# Fitting a minibinder to a PhnB-like protein

The surface this binder covers is a stretch of strands and adjoining loops on a PhnB-like domain-containing protein from Floricoccus, where aromatic and methionine side chains lie among polar ones. The 84-residue minibinder meets it mainly with its strands and second helix.

Target sequence: MAILNPYISYESAKDALDYYENVFSAKNVFRLPLTEGQAKEYNISDKKLDDTTMHGGFTVLGAQVYVSDNLFGAENNGPSNITLNIEIDNNNADEISAADRFYMLVRDSGQVTVTMPFQEQFWGGKMGAFTDKYGMKWTLHLAPQNPLRAAVEEG

Starting binder: GDDDDDDEKELEVYTWEDEDGDYVAIFRLYRVTDDGPRLVAEQKLVFPGVTEEEFEEALAMILAQARRAYRRLTIRRVDPSELN

Structure prediction before any mutation:
């Protein structure tokens, strides 16, 4: 089964990975810097090898994101119509607790703009939204629990 | 039952910008009955420090989730002066 992951280019993915590690408490952070051979092949002479990221990644609440530098001088602003939604299993207490702690950490960092506080909603789910310093939009979402299944299973 | 997602629901949405420049939304969810609407949920949300565009985007996400939760849902934007 194929897996779809966001792949985001940054002016400096090295700096972005530091931000996500420090602000999002991102895990599994890695980067592959530009090699001498790649720099030669791509005709890149104005960048330090170790400061340039050919490929990297991080995880947030187990969701994988990949990153790289934008090496071709294209416009660096990403599409504004994409939101990265992290879906949390509202029947998994450990996932719920992790999402709550993650949101509080991100909110309290002062390094994102919270556009919807993460809280329970009248339809039974929970949702919040925030924008990171690179303009990436994120949501956290819990679908309503299944009240019928929960009642039957408890009986 | 009273909260079955097959039940006909009406959602009244009241929005305004308050004195501090924060956006506010009140949601009133009613179940439609033969004896008239019965209030089944009410929620107030405050959106501090957001632009009008950001507020409308957040509101649209909320309404989309409400439409997923309730199969027979009518949504009405209501003038906030009708709050008592």
């Amino acid at each position: 089964m194929a897996i779809l992951n966001p792949y985001i280019s940054y002016e400096s993915a090295k700096d972005a990975l530091d931000y996500y590690e420090n602000v999002f408490s991102a895990k599994n952070v890695f980067r592959l810097p530009l090699t001498e051979g790649q720099a030669k092949e791509y005709n890149i002479s104005d960048k330090k090898l170790d400061d340039t990221t050919m490929h990297g990644g991080f995880t947030v609440l187990g969701a994988q994101v990949y990153v790289s530098d934008n090496l071709f001088g294209a416009e660096n602003n990403g599409p504004s119509n994409i939101t990265l939604n992290i879906e949390i299993d509202n029947n998994n207490a450990d996932e719920i607790s992790a999402a709550d702690r993650f949101y509080m950490l991100v909110r309290d960092s002062g390094q994102v703009t919270v556009t919807m506080p993460f809280q329970e909603q009248f339809w039974g789910g929970k949702m919040g939204a925030f924008t990171d310093k690179y303009g990436m939009k994120w949501t956290l979402h819990l679908a309503p629990q299944n009240p019928l299944r929960a009642a039957v299973e408890e009986g | 039952g009273d909260d079955d997602d097959d039940d006909e629901k009406e959602l009244e949405v009241y929005t305004w910008e308050d004195e501090d420049g924060d956006y506010v939304a009140i949601f009133r969810l009613y179940r439609v009955t033969d004896d008239g609407p019965r209030l089944v949920a009410e929620q107030k949300l405050v959106f501090p420090g957001v632009t009008e565009e950001e507020f409308e985007e957040a509101l649209a996400m909320i309404l989309a989730q409400a439409r997923r939760a309730y199969r027979r849902l009518t949504i009405r934007r209501v003038d906030p002066s009708e709050l008592n």

Every structure and change in binding described here is computed, not measured. Each trial mutates the binder and compares the result with the parent sequence, the best design up to that point.

## Trial 1: P48L

P48, in a binder loop, only grazes target V114. Given P48L, predicted binding drops, so the parent sequence stays.

Leucine makes no more of V114 than proline does. Elsewhere the gains are mixed with losses: binder L45 leaves target Q119, and binder M61 trades target M116 for M127. Replacing the rigid proline may disturb neighboring contacts without offering anything in return.

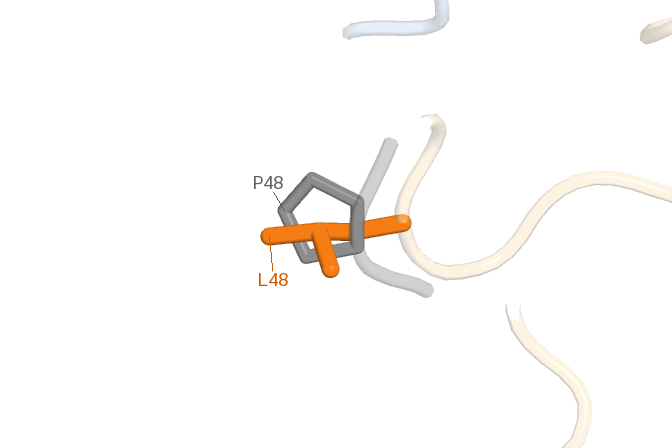
P48L, with no target residue near enough to draw; close-ups show the old side chain in gray, the new in orange and target residues in blue. Only one of the repeated predictions is pictured each time, with dashes for its possible hydrogen bonds; the text follows the consensus of the predictions, so the two can differ.

## Trial 2: A69I

A69, on the binder's second helix, rests against target W123. It would seem that A69I leaves predicted affinity higher, and it enters the parent sequence.

Isoleucine keeps W123 and also reaches target P144. Both offer nonpolar ring surfaces, so the larger hydrocarbon probably fills space that alanine leaves open.

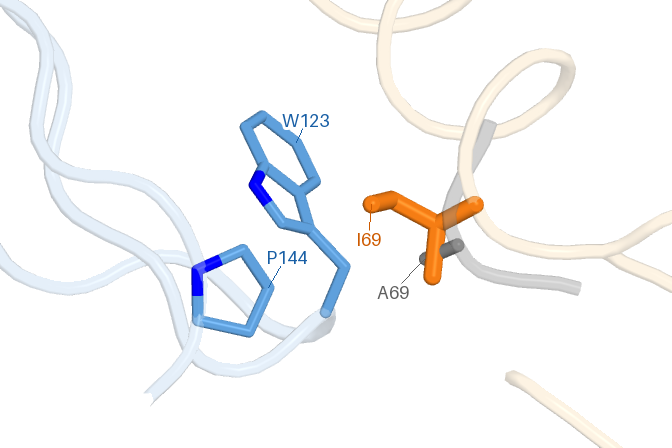
A69I beside target W123 and P144.

## Trial 3: I69T

The new I69 spans target W123 and P144. With I69T, modelled binding deteriorates relative to the parent sequence, and isoleucine stays.

Threonine holds W123 but loses P144. It branches like isoleucine, yet is shorter and carries a hydroxyl, which suggests that nonpolar reach matters here.

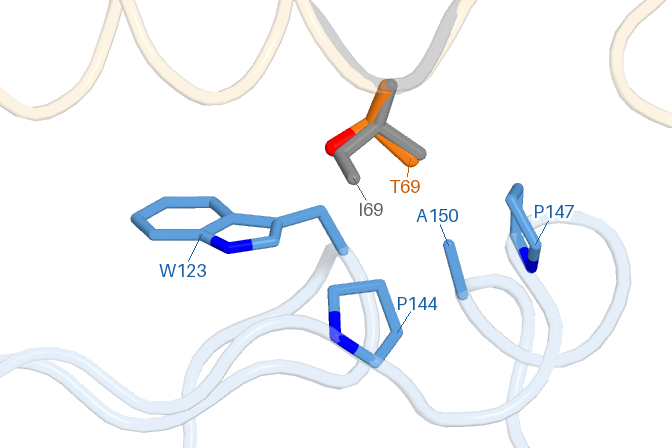
I69T with target W123, P144, P147 and A150, the old binder laid onto the new pose.

## Trial 4: E8R

E8 lies in a binder loop and has no lasting contact with the target. Adding E8R should make binding essentially no different, and it is not kept.

Arginine finds no steady partner either. Even a charge reversal apparently matters little away from the interface.

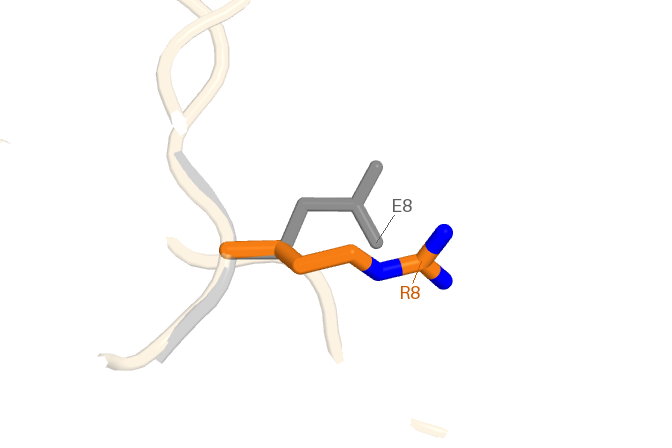
E8R, the old binder laid onto the new pose, with no target residue near enough to draw.

## Trial 5: I62V

I62, on the second helix, nestles among target M116, F122 and W123. I62V seems to diminish predicted affinity and is set aside.

Valine keeps M116 and W123 and touches target M127, but loses F122, while binder A58 comes away from M116. Being one carbon shorter, it probably underfills this hydrophobic pocket.

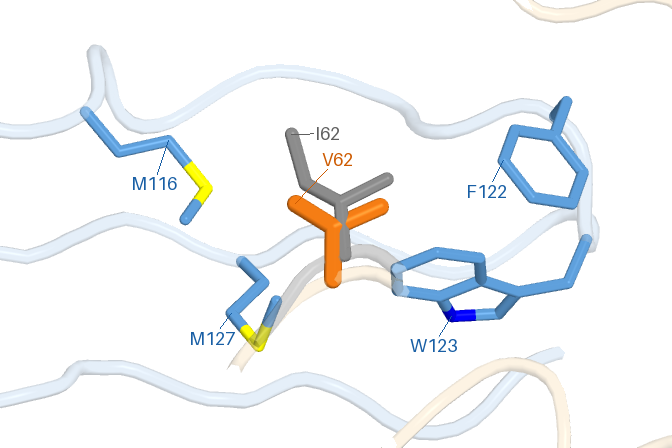
I62V among target M116, F122, W123 and M127.

## Trial 6: F27H

F27, on the binder's second strand, leans against target F122. Given F27H, computed binding stays about level, so phenylalanine remains.

Histidine still meets F122, binder L29 joins it there, and binder I62 reaches target M127. A flat aromatic ring may be enough at this position, even a more polar one.

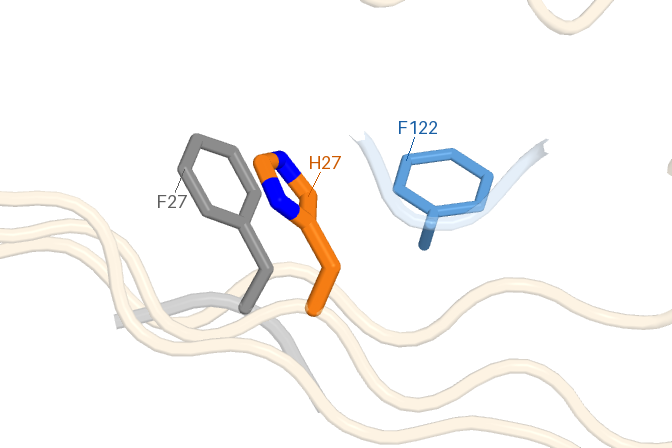
F27H next to target F122.

## Trial 7: P48N, I62A, Q65L and A66I

Binder P48 skims target V114, I62 sits among M116, F122 and W123, and A66 touches F122. Binder Q65 lies against target W123, M127 and H141, and hydrogen-bonds to H141. It would seem that these mutations leave predicted affinity far lower, and all are discarded.

The binder can no longer be placed reliably, so there are no new contacts to read. Shrinking I62 and removing the polar head of Q65 are plausible causes, but no single mutation can be blamed.

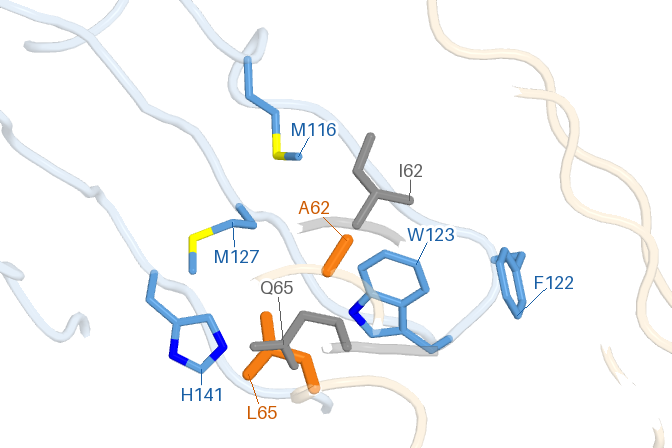
Q65L and I62A with target M116, F122, W123, M127 and H141.

## Trial 8: Y70L

Y70, in the loop after the second helix, lies against target W123. With Y70L, modelled binding deteriorates sharply, and tyrosine is retained.

Leucine still touches W123, so the contacts do not explain the loss. Perhaps tryptophan pairs better with a broad aromatic face than with a branched chain.

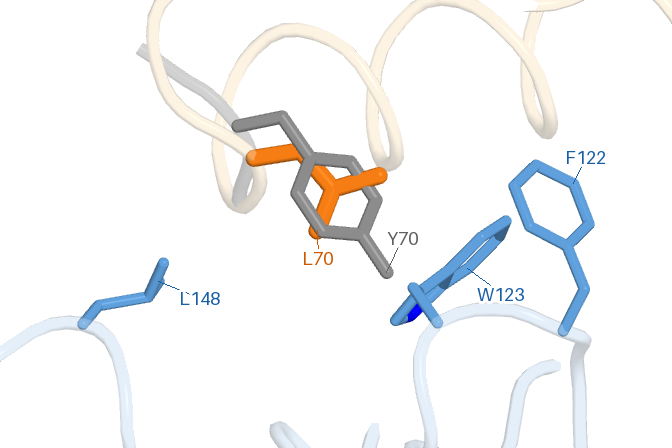
Y70L with target F122, W123 and L148, the old binder laid onto the new pose.

## Trial 9: F27L

Binder F27 again starts against target F122. Adding F27L should make binding weaker, and the parent sequence stands.

Leucine keeps the contact, but its surroundings rearrange: binder L29 and A41 meet F122, L11 loses it, and A66 moves to target W123. Since histidine is tolerated, ring shape seems to matter more than hydrophobicity alone.

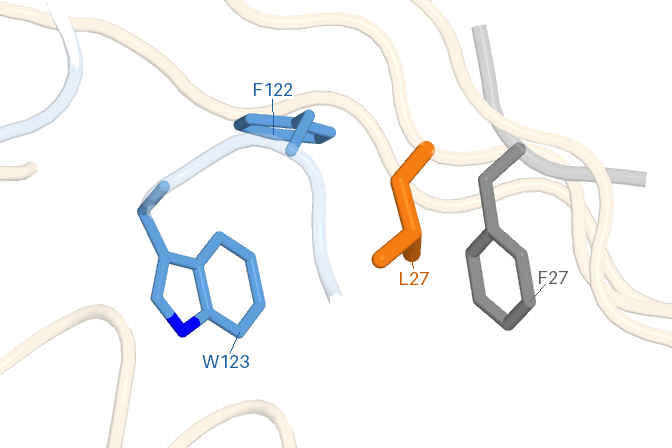
F27L near target F122 and W123.

## Trial 10: I62F

Binder I62 occupies the pocket formed by target M116, F122 and W123. I62F seems to diminish computed affinity and is not adopted.

Phenylalanine keeps these partners and adds target Q121 and M127. Binder L29 and A41 gain F122, while A66 loses it. Wider contact need not mean a better fit: with valine also scoring below the parent sequence, the pocket appears suited to isoleucine's size and shape.

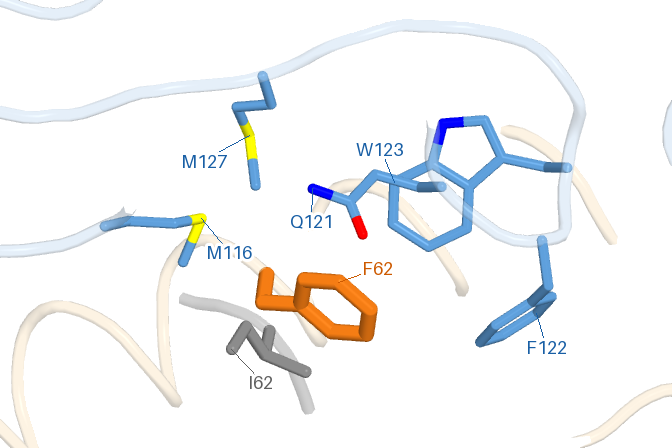
I62F among target M116, Q121, F122, W123 and M127.

## Trial 11: F27Y, V46I, E57Y and I62V

Binder F27 touches target F122, V46 brushes P117, E57 forms a salt bridge with K137, and I62 sits in its pocket. Given these mutations, predicted binding drops, and none carries forward.

Y27 and I46 keep the old contacts. Y57 gives up the salt bridge, instead lying along K137 and hydrogen-bonding to target T83. V62 again loses F122, and binder A58 and M61 lose M116. I62V is unfavorable alone and may account for the drop, leaving the others' effects unresolved.

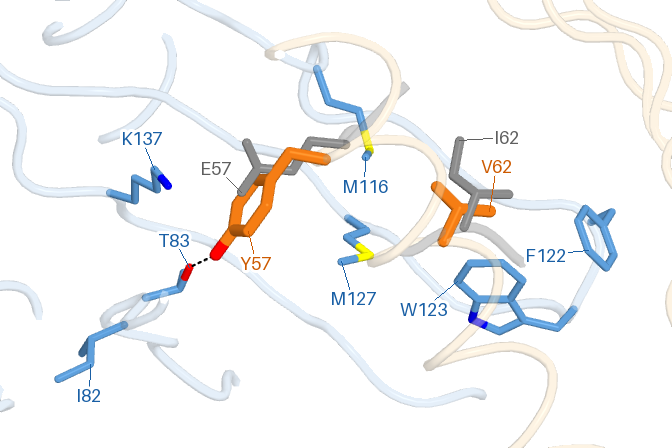
I62V and E57Y with target I82, T83, M116, F122, W123, M127 and K137.

## Trial 12: L29N

L29, on the second strand, makes only glancing contact with target F122. It would seem that L29N leaves predicted affinity much lower, so leucine stays.

No dependable binding arrangement emerges. So light a contact hardly explains this; leucine may support the binder's own core, where a polar amide would be costly.

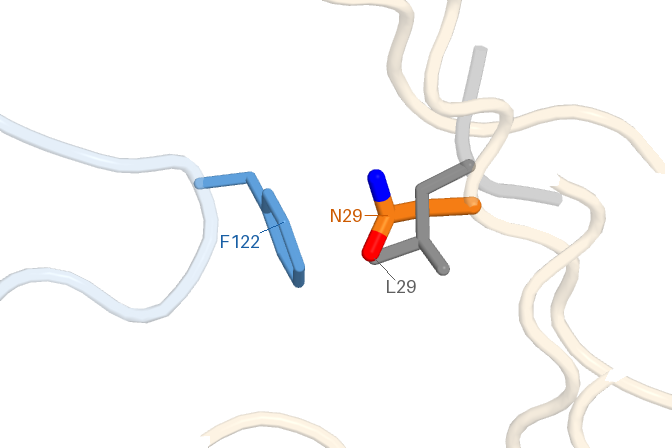
L29N near target F122.

## Trial 13: P48W, E54R, E57D and I69V

Binder P48 grazes target V114, E54 rests on T115, E57 pairs with K137, and I69 covers W123 and P144. With these mutations, modelled binding deteriorates greatly, and the set is rejected.

W48 meets target P117, R54 adds T131, and D57 and V69 keep their predecessors' partners. However, binder A58 and M61 both lose target M116. That loosening may contribute, though it cannot be assigned to one mutation.

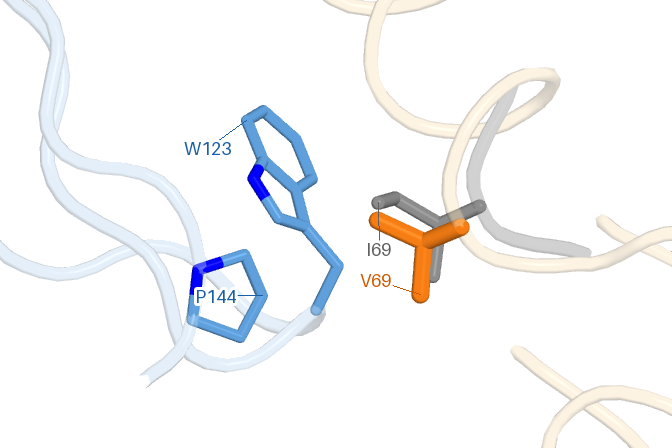
I69V beside target W123 and P144.

## Trial 14: I62R

Binder I62 is surrounded by the nonpolar side chains of target M116, F122 and W123. Adding I62R should make binding far weaker, and isoleucine remains.

The modelled complex has no trustworthy pose. Arginine would force a long, charged side chain into a hydrophobic pocket that already seems particular about size.

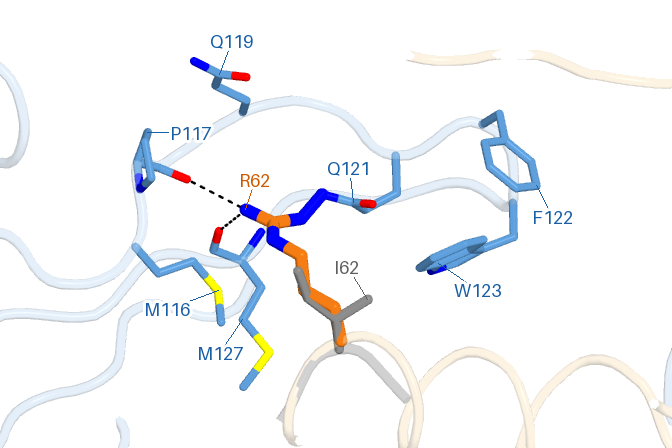
I62R with target M116, P117, Q119, Q121, F122, W123 and M127.

## Trial 15: F47W

F47, on the binder's third strand, presses against target M116. F47W seems to diminish predicted affinity severely and is dropped.

Tryptophan hydrogen-bonds to the backbone of target T115, but the binder shifts, and both this position and binder A58 lose M116. The larger ring probably does not fit, and the new bond fails to compensate.

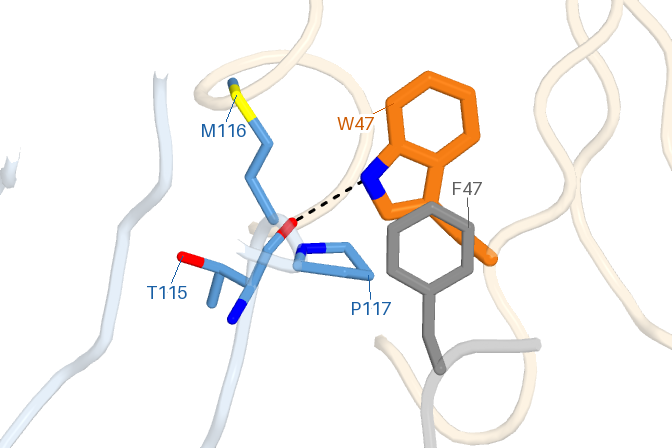
F47W with target T115, M116 and P117.

## Trial 16: A58E

A58, on the second helix, touches target M116. Given A58E, computed binding drops steeply, and the parent sequence is unchanged.

Glutamate keeps M116 and hydrogen-bonds to target T115. Meanwhile binder E54 loses T115, M61 trades M116 for M127, and Q65 loses M127. Partly burying a negative charge beside methionine likely costs more than the hydrogen bond returns.

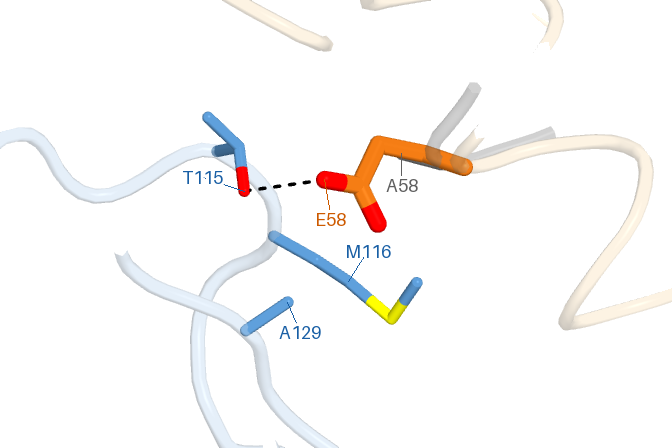
A58E with target T115, M116 and A129.

## Trial 17: Q43T

Q43, on the third strand, touches target Q121 and F122 and hydrogen-bonds to the backbone of E120 and F122. It would seem that Q43T leaves predicted affinity higher, and it joins A69I in the parent sequence.

Threonine keeps only F122, both the packing and the backbone bond. Binder L29 now settles against F122, and F47 reaches target P117. A short side chain well suited to strands may let the surfaces sit closer.

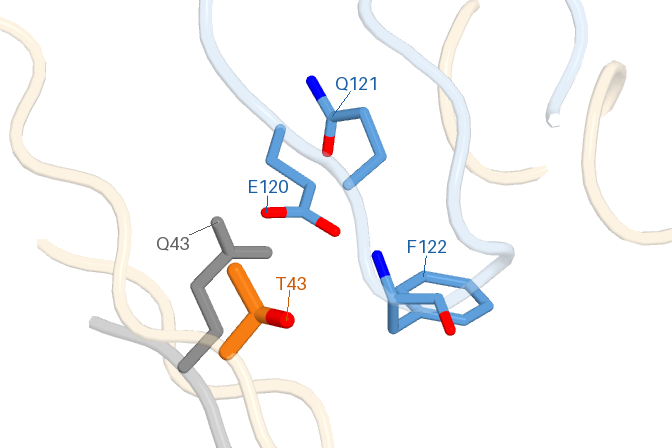
Q43T with target E120, Q121 and F122.

## Trial 18: L45Q, P48L, A58H and A66G

Binder L45 touches target Q119, P48 skims V114, A58 meets M116, and A66 meets F122. With these mutations, modelled binding improves, and all four are kept.

Q45 lies along target M116 and Q119, hydrogen-bonding to Q121 and the P117 backbone. L48 covers T115 and P117 and forms a backbone-to-backbone bond with T115. H58 hydrogen-bonds to T115 and touches M116 and A129, perhaps supplying polarity without glutamate's charge. G66 only brushes F122 and W123, while the backbone of binder I62 gains a bond to W123. Binder E54 loses T115, and the E57 salt bridge disappears.

No mutation can take sole credit. P48L is unfavorable alone in an earlier background, so its value probably depends on its neighbors.

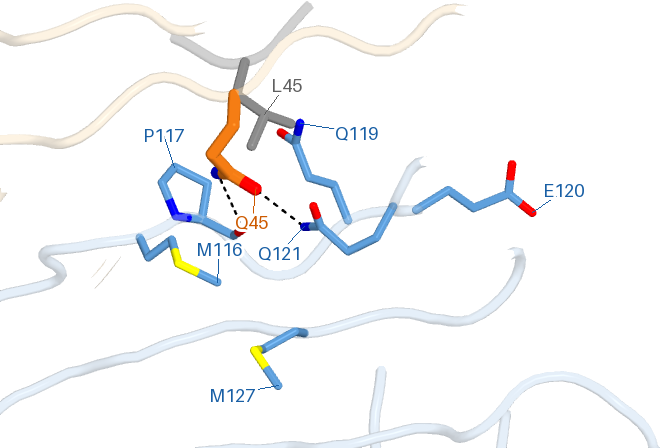
L45Q with target M116, P117, Q119, E120, Q121 and M127.

## What this target wants from a binder

The best design overall carries Q43T, L45Q, P48L, A58H, A66G and A69I. It is predicted to bind far better than the starting design, with a confidently modelled interface.

Final binder: GDDDDDDEKELEVYTWEDEDGDYVAIFRLYRVTDDGPRLVAETKQVFLGVTEEEFEEHLAMILAQGRRIYRRLTIRRVDPSELN

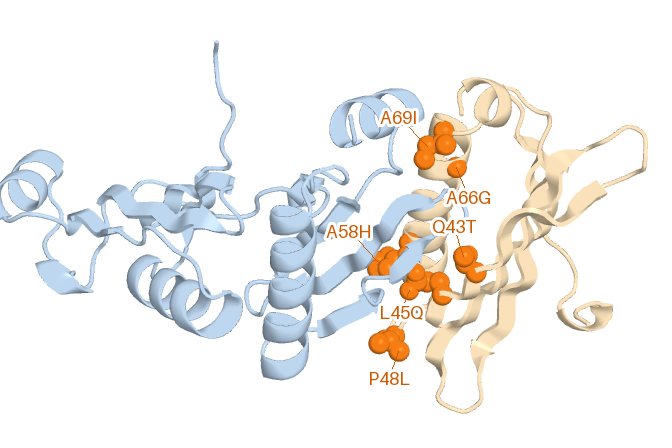
The final complex, with the target in pale blue, the binder in pale orange and side chains that differ from the start as orange spheres.

The predictions favor closely fitted nonpolar cover for target M116, F122 and W123. On the binder, that means isoleucine at 62, phenylalanine at 47, leucine at 29, an aromatic ring at 27 and tyrosine at 70. Isoleucine at 69 extends the cover to target P144.

Around this core, they favor threonine at binder position 43 and hydrogen bonds from uncharged groups: Q45 to target Q121 and the P117 backbone, H58 and the L48 backbone to T115, and Q65 to H141. Q45, L48, H58 and G66 are supported only as a set, and Q65 is never tested alone.

They disfavor glutamate at 58, arginine at 62, asparagine at 29, threonine at 69, leucine in place of the rings at 27 and 70, extra bulk at 47, and either valine or phenylalanine at 62. An added contact is not expected to help if it unsettles the fit around the target's hydrophobic side chains.